Changing a minibinder against a Peniophora cupin

A strand tyrosine, with a glutamate two positions along, offers both an aromatic ring and a hydroxyl at this site on a cupin type-1 domain-containing protein from an unclassified Peniophora.

Target sequence: MSFSTALNITAITSLEGTGKSIFQCWSLPGFAQSGQNGLIGANEIFLGDAANSSYTVVPGHFEGGVHNSPNKQFAVFLAGVVELVLPPETLPIDDDAPYVTTAYIEGGVYGLIIAEDTLEDSAIGHNTIYPSGIETRVMQIPFPDGILPNHTVIDPYGPCVYNELANRKRAIDELN

Starting minibinder, 77 residues: LSEAIRRAVRAYQEELARRFPDDRELQEAFARVVRAYLESVPDPEEDEERVLETLERIAAQFRAQGRRRARRRRRRR

Predicted structure:
């Protein structure tokens, strides 16, 4: 039996020394088999305490506008697709670095991200666009005291590109 | 799905495969995002223009991401 030892999460973070938001892919360690009754043997990672959590229903075809994350937090998009954009004025000054400026978050299985570009760390923030025709349901789960979970950066220049669930060919065939 | 939407998705997917044949993760991510988006539109034929515009934006960003990922691979070598 094999299972992942880490959870890959797209993060909206800031580039230290610049005050600008960027996307990275982080890896959170700590998956292990659960001993919890009802889940014994399932692959489990503890994400820590939660406070001031919220559940938001965003209308279809909604543009949130440029903003900072209100807290350093997990955000969970339960369905649909979310488009995260770094406005041009927030781009890193090092044009040789291959920073990605737009990230698409697939709701559901890949809908868990970290947003930590608070005003203290990022002067302008990022834009969030909700192109889905249906409502997007979002949970925001702030970290206690703003303390980031332990992580390693596996892509310093862009979001996670997940390859797990459906073969892209099979998914396209189902749409046709 | 309308024929126009199906043709657009197919064309965008084929273009990514041509331009970035070795980046399977990119190709698979595009397919998943497109599927998730289309599943989030109850009647895409009634909003076809908006759907096609959104698909074009998604494809454009995946092409840009592919170019940036290809540059990173060259620099790491």
């Amino acid at each position: 039996m094999s299972f992942s030892t880490a959870l890959n999460i797209t993060a909206i973070t800031s580039l230290e020394g610049t005050g600008k938001s960027i996307f990275q892919c982080w890896s959170l360690p700590g998956f292990a088999q659960s001993g919890q009754n009802g889940l014994i043997g399932a692959n489990e990672i503890f994400l820590g305490d939660a406070a001031n959590s919220s559940y938001t229903v965003v209308p279809g075809h909604f543009e949130g506008g440029v903003h900072n994350s209100p807290n350093k937090q997990f955000a969970v998009f339960l369905a649909g697709v979310v488009e995260l954009v770094l406005p041009p004025e927030t781009l890193p000054i090092d044009d040789d670095a291959p920073y990605v400026t737009t990230a698409y978050i697939e709701g559901g299985v890949y809908g868990l991200i970290i947003a930590e570009d608070t005003l203290e760390d990022s002067a302008i923030g990022h834009n969030t666009i909700y192109p889905s025709g249906i409502e997007t349901r979002v949970m925001q789960i702030p970290f206690p005291d703003g303390i980031l979970p332990n992580h390693t950066v596996i892509d310093p220049y862009g979001p996670c590109v997940y390859n797990e669930l459906a073969n892209r060919k099979r998914a396209i065939d189902e749409l046709n | 799905l309308s024929e126009a939407i199906r043709r657009a998705v197919r064309a965008y997917q084929e273009e990514l495969a041509r331009r970035f044949p070795d980046d399977r993760e990119l190709q698979e991510a595009f397919a998943r995002v497109v599927r998730a988006y289309l599943e989030s539109v109850p009647d895409p034929e009634e909003d076809e223009e908006r759907v096609l515009e959104t698909l074009e934006r998604i494809a454009a960003q995946f092409r840009a991401q592919g170019r940036r990922r290809a540059r990173r691979r060259r620099r790491r070598r």

All structures and shifts in binding here are computed from modelled interfaces, not measured.

The binder's second and third helices meet that tyrosine, target Tyr104, through Val33 and Ile58. Every change is in the binder, and each variant is made from and compared with the baseline, the best design so far.

1. Problem: What follows from methionines in place of Arg6 and Arg10, and asparagine in place of Ser40? Solution: Predicted affinity is lower. Neither arginine has a steady contact, whereas Ser40 hydrogen-bonds to target Ser132 and pairs its backbone with target Gly133 and Ile134. That makes position 40 the suspect, but the variant cannot be placed reliably.

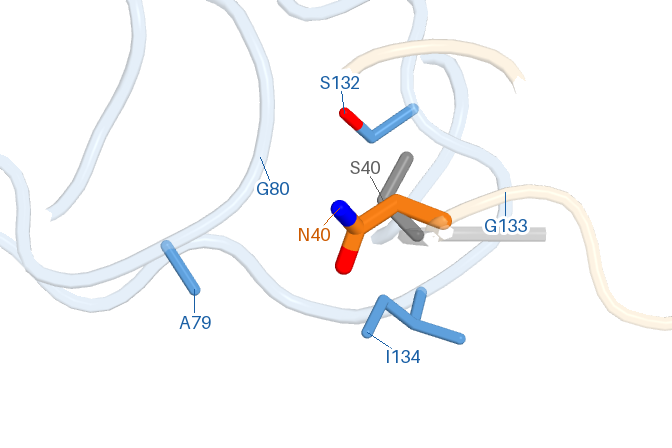
Asparagine (orange) in place of Ser40 (gray), with target Ser132, Gly133 and Ile134 (blue). Throughout, dashed lines are the polar contacts of just the one model drawn; the text goes by what most predictions agree on, which may be fewer bonds.

2. Problem: What does glutamate in place of Asp47 do? Solution: Predicted affinity is about the same, so the baseline stays. Aspartate only grazes target His61; the longer glutamate reaches it with a hydrogen bond, to no evident benefit.

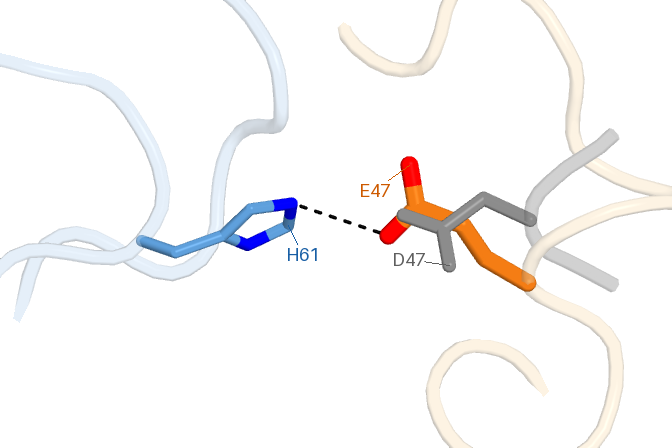
Glutamate in place of Asp47, with target His61.

3. Problem: What about glutamates in place of Ala29 and Asp47, with asparagine in place of Gln61? Solution: The variant ranks higher and becomes the baseline. The shorter amide at 61 trades a hydrogen bond to target Thr102 for bonds to target Glu83 and Tyr104. Binder Phe62 now lies against that tyrosine, and Glu29 brushes it. Glu47 alone is neutral, so this new network plausibly supplies the gain.

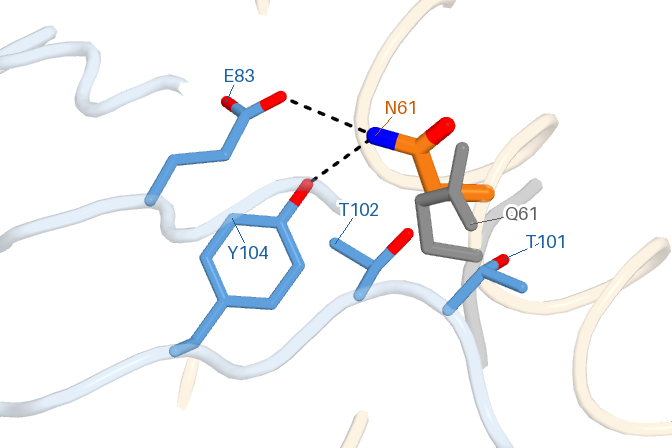
Asparagine in place of Gln61, with target Glu83, Thr102 and Tyr104.

4. Problem: How do proline in place of Arg24 and glutamine in place of Glu28 fare? Solution: They are predicted to strengthen binding, and both are kept. Position 24 has no steady contact either way, and position 28 loses a hydrogen bond to target Asn163, so the contacts do not explain the gain.

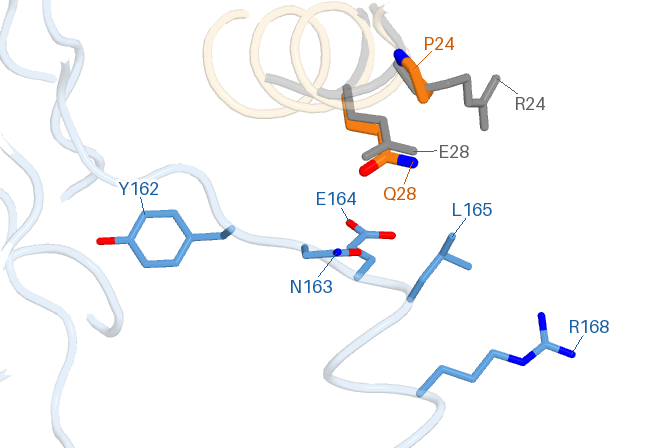
Proline in place of Arg24 and glutamine in place of Glu28, with target Asn163 and Leu165.

5. Problem: What comes of tyrosine in place of Arg35 and phenylalanine in place of Arg57? Solution: The variant ranks far lower, with no dependable pose. Arg35 has no steady partner, but Arg57 forms a salt bridge with target Glu83. An uncharged ring cannot replace that bridge, which is the likelier cause.

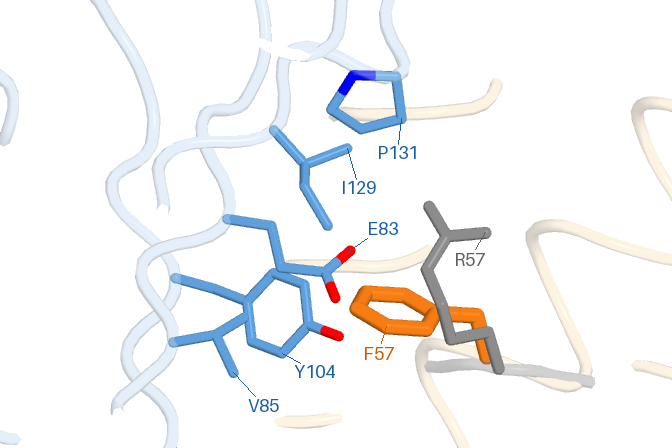
Phenylalanine in place of Arg57, laid onto the baseline pose, with target Glu83 and Tyr104.

6. Problem: What about lysine in place of Arg32, valine in place of Ala36 and tyrosine in place of Val41? Solution: Predicted affinity is far lower. Position 32 loses its salt bridge to target Glu106, and binder Ser40 its backbone bond to target Gly133. New contacts, from Val36 to target Gly80 and Tyr41 to target His61, apparently cannot compensate.

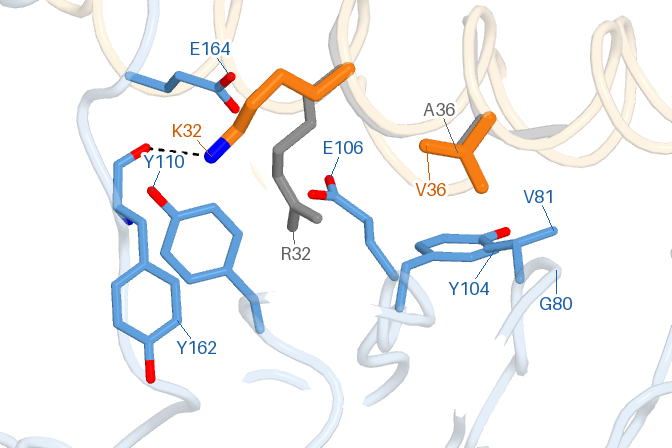
Lysine in place of Arg32 and valine in place of Ala36, with target Gly80, Glu106 and Tyr162.

7. Problem: How do isoleucine in place of Arg32 and asparagine in place of Ser40 fare? Solution: They are predicted to impair binding severely. The binder shifts, losing the salt bridge to target Glu106 and the hydrogen bond to target Ser132, while binder Glu39 approaches the like-charged Glu106. Either change could be responsible.

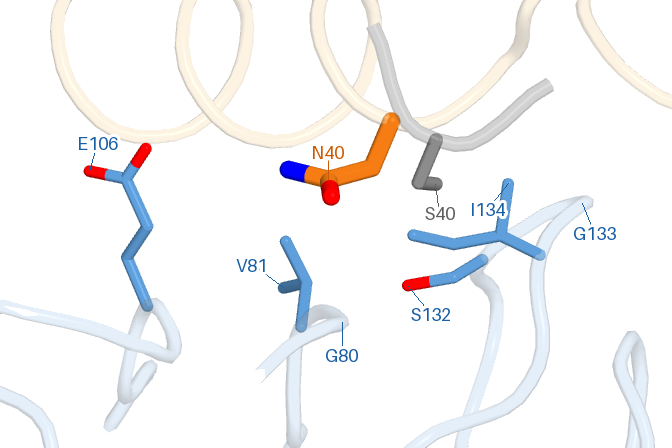
Asparagine in place of Ser40, with target Gly80, Ser132 and Ile134.

8. Problem: What does lysine in place of Arg57 do? Solution: It is predicted to weaken binding. Lysine keeps the salt bridge to target Glu83 but loses the packing against it, suggesting that arginine's broad, flat tip matters alongside its charge.

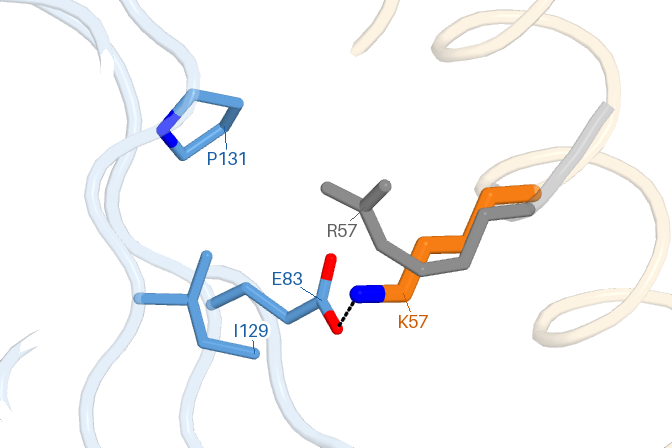
Lysine in place of Arg57, with target Glu83, Ile129 and Pro131.

9. Problem: What follows from proline in place of Glu29, glycine in place of Ala36 and isoleucine in place of Arg72? Solution: By the model, the variant is far less likely to bind, and its placement is uncertain. Proline and glycine may destabilize the second helix, and isoleucine cannot reproduce Arg72's salt bridge to target Asp155.

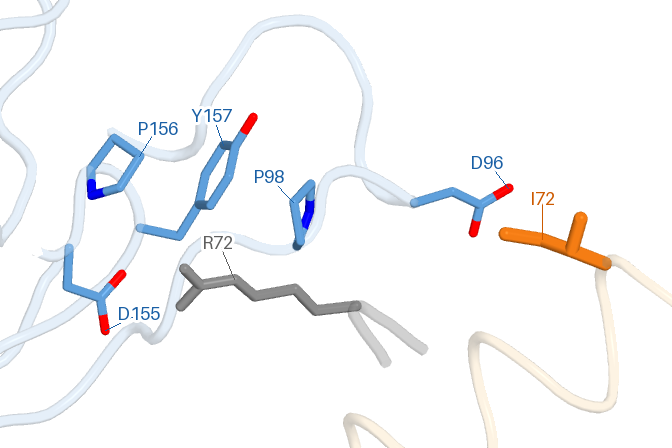
Isoleucine in place of Arg72, laid onto the baseline pose, with target Pro98, Asp155 and Tyr157.

10. Problem: What about alanine in place of Val33, with glutamates in place of Arg35 and Gln65? Solution: Predicted affinity is much lower, and no trustworthy pose emerges. In the baseline, Val33 rests against target Tyr104 and Gln65 against target Val100. Reduced packing and added negative charge near an acidic surface could both contribute.

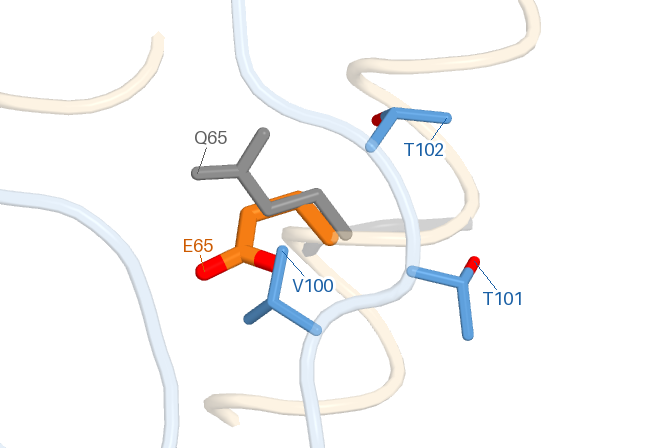
Glutamate in place of Gln65, laid onto the baseline pose, with target Val100, Thr101 and Thr102.

11. Problem: What comes of leucines in place of Ser40 and Arg50, with isoleucine in place of Arg71? Solution: The variant ranks far lower and cannot be positioned with confidence. The original residues meet target Ser132, His61 and Asp96 respectively, polar partners that branched hydrocarbons may suit poorly.

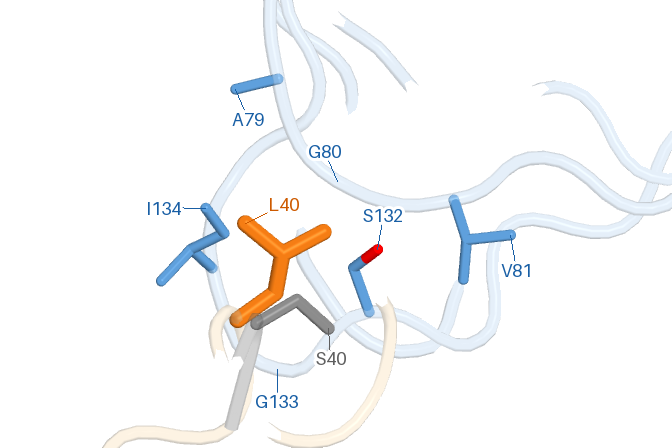
Leucine in place of Ser40, laid onto the baseline pose, with target Ser132, Gly133 and Ile134.

12. Problem: How do valine in place of Glu29, asparagine in place of Ser40 and tyrosine in place of Arg68 fare? Solution: They are predicted to weaken binding greatly, leaving the pose unresolved. The original residues hydrogen-bond to the target at the Tyr162 backbone, Ser132 and the Ala97 backbone respectively; disturbing any of these could matter.

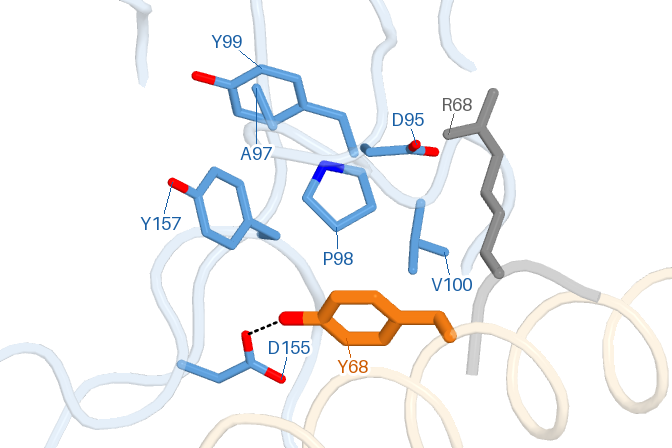
Tyrosine in place of Arg68, with target Ala97, Pro98 and Tyr99.

13. Problem: What does phenylalanine in place of Arg71 do? Solution: Predicted affinity is higher, and the change joins the baseline. Arginine lies against target Asp96 alone, without a salt bridge, while the ring also covers target Ala97 and Pro98. This acidic loop seems to offer a nonpolar patch.

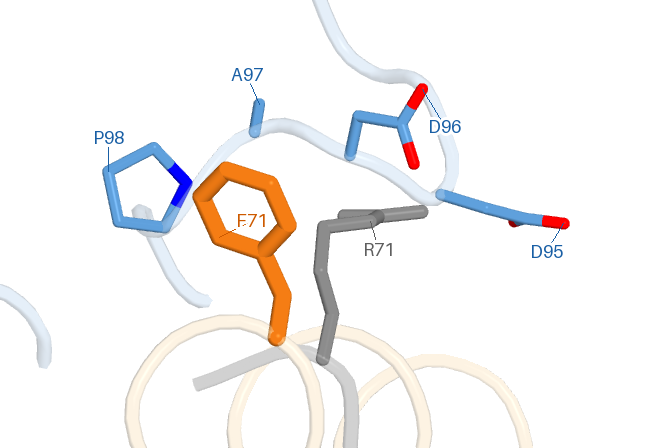
Phenylalanine in place of Arg71, with target Asp96, Ala97 and Pro98.

14. Problem: What about isoleucine in place of Ala36 and leucine in place of Phe71? Solution: The model makes binding far less likely. Leucine loses the ring's contact with target Ala97. Isoleucine adds contacts with target Gly80 and Val81 but may crowd a tight spot; the two effects cannot be separated.

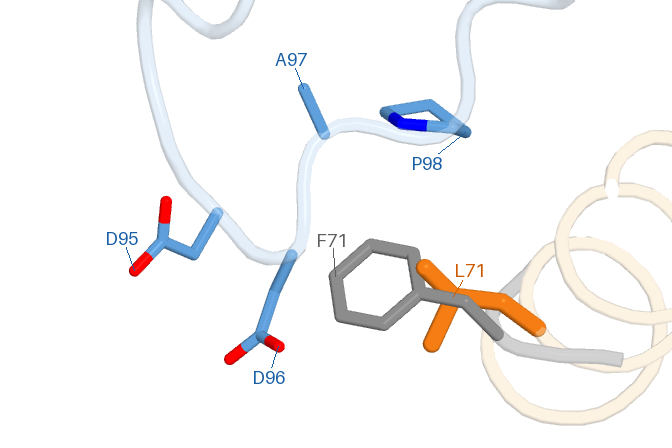
Leucine in place of Phe71, with target Asp96, Ala97 and Pro98.

15. Problem: What follows from alanines in place of Glu29 and Arg72, with arginine in place of Phe71? Solution: The variant ranks lower. Position 29 loses its hydrogen bond to the target's Tyr162 backbone, and positions 71 and 72 lose all steady contact, including the salt bridge to target Asp155. That probably loosens the end of the third helix.

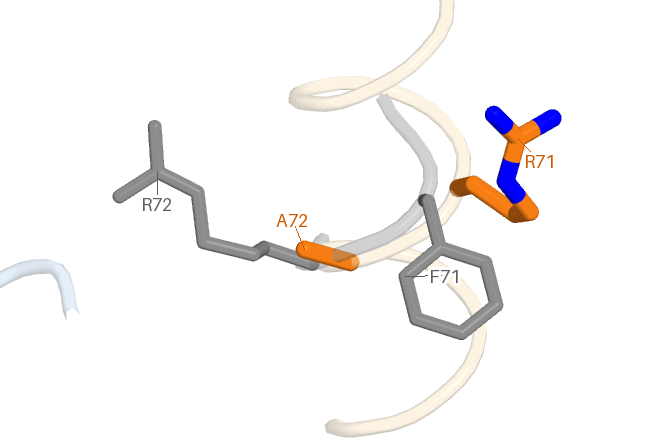
Arginine in place of Phe71 and alanine in place of Arg72, with the baseline laid onto the new pose and no target residue near enough to draw.

16. Problem: What does leucine in place of Arg57 do? Solution: It is predicted to impair binding sharply. The salt bridge and packing with target Glu83 vanish, leucine merely skims target Tyr104, and the binder shifts. Binder Asn61 also loses its bond to Glu83, suggesting that arginine holds neighbouring contacts in register.

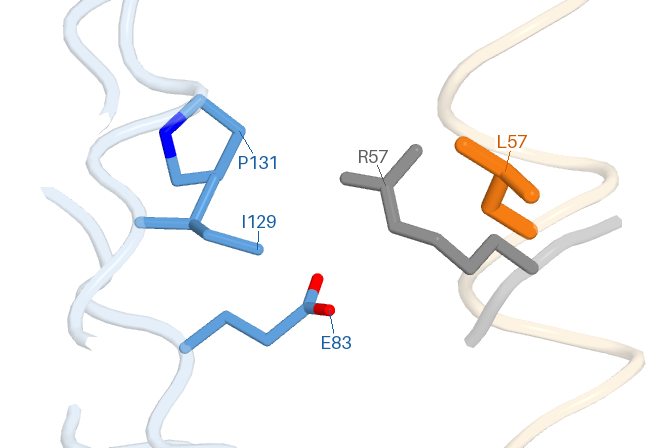
Leucine in place of Arg57, with target Glu83, Ile129 and Pro131.

17. Problem: How do glutamate in place of Ala31, histidine in place of Arg50 and valine in place of Gln65 fare? Solution: Predicted affinity is lower. Valine preserves the packing against target Val100, but position 50 no longer reaches target His61, and binder Glu29 loses its bond to target Tyr162. Either loss may contribute.

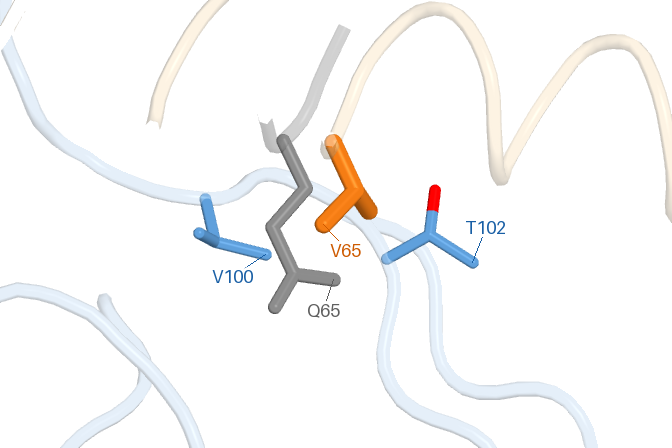
Valine in place of Gln65, with target Val100 and Thr102.

The best design is variant 13, which ranks far higher than the start and carries Pro24, Gln28, Glu29, Glu47, Asn61 and Phe71.

Final sequence: LSEAIRRAVRAYQEELARRFPDDPELQQEFARVVRAYLESVPDPEEEEERVLETLERIAANFRAQGRRRAFRRRRRR

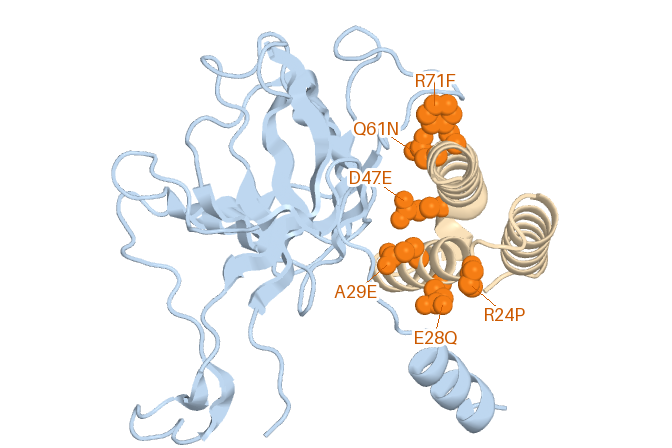
The final complex, with the target pale blue, the binder pale orange and side chains that differ from the start as orange spheres.

The predictions favor a binder that pairs arginines with this target's carboxylates. The clearest case is Arg57 against target Glu83, where even lysine falls short. Arg32 against target Glu106 and Arg72 against target Asp155 fit the pattern, though they are changed only in combination. Around target Tyr104, the favored design sets nonpolar Val33, Ile58 and Phe62 beside a short amide at 61, and an aromatic ring at 71 suits the target loop from Asp96 to Pro98.

The predictions also favor keeping a small alanine at 36 and a hydrogen-bonding serine at 40, since every variant altering either ranks lower, always with other changes present. They argue against hydrophobic replacements for the salt-bridging arginines and, more tentatively, against helix breakers within the second helix's contact face.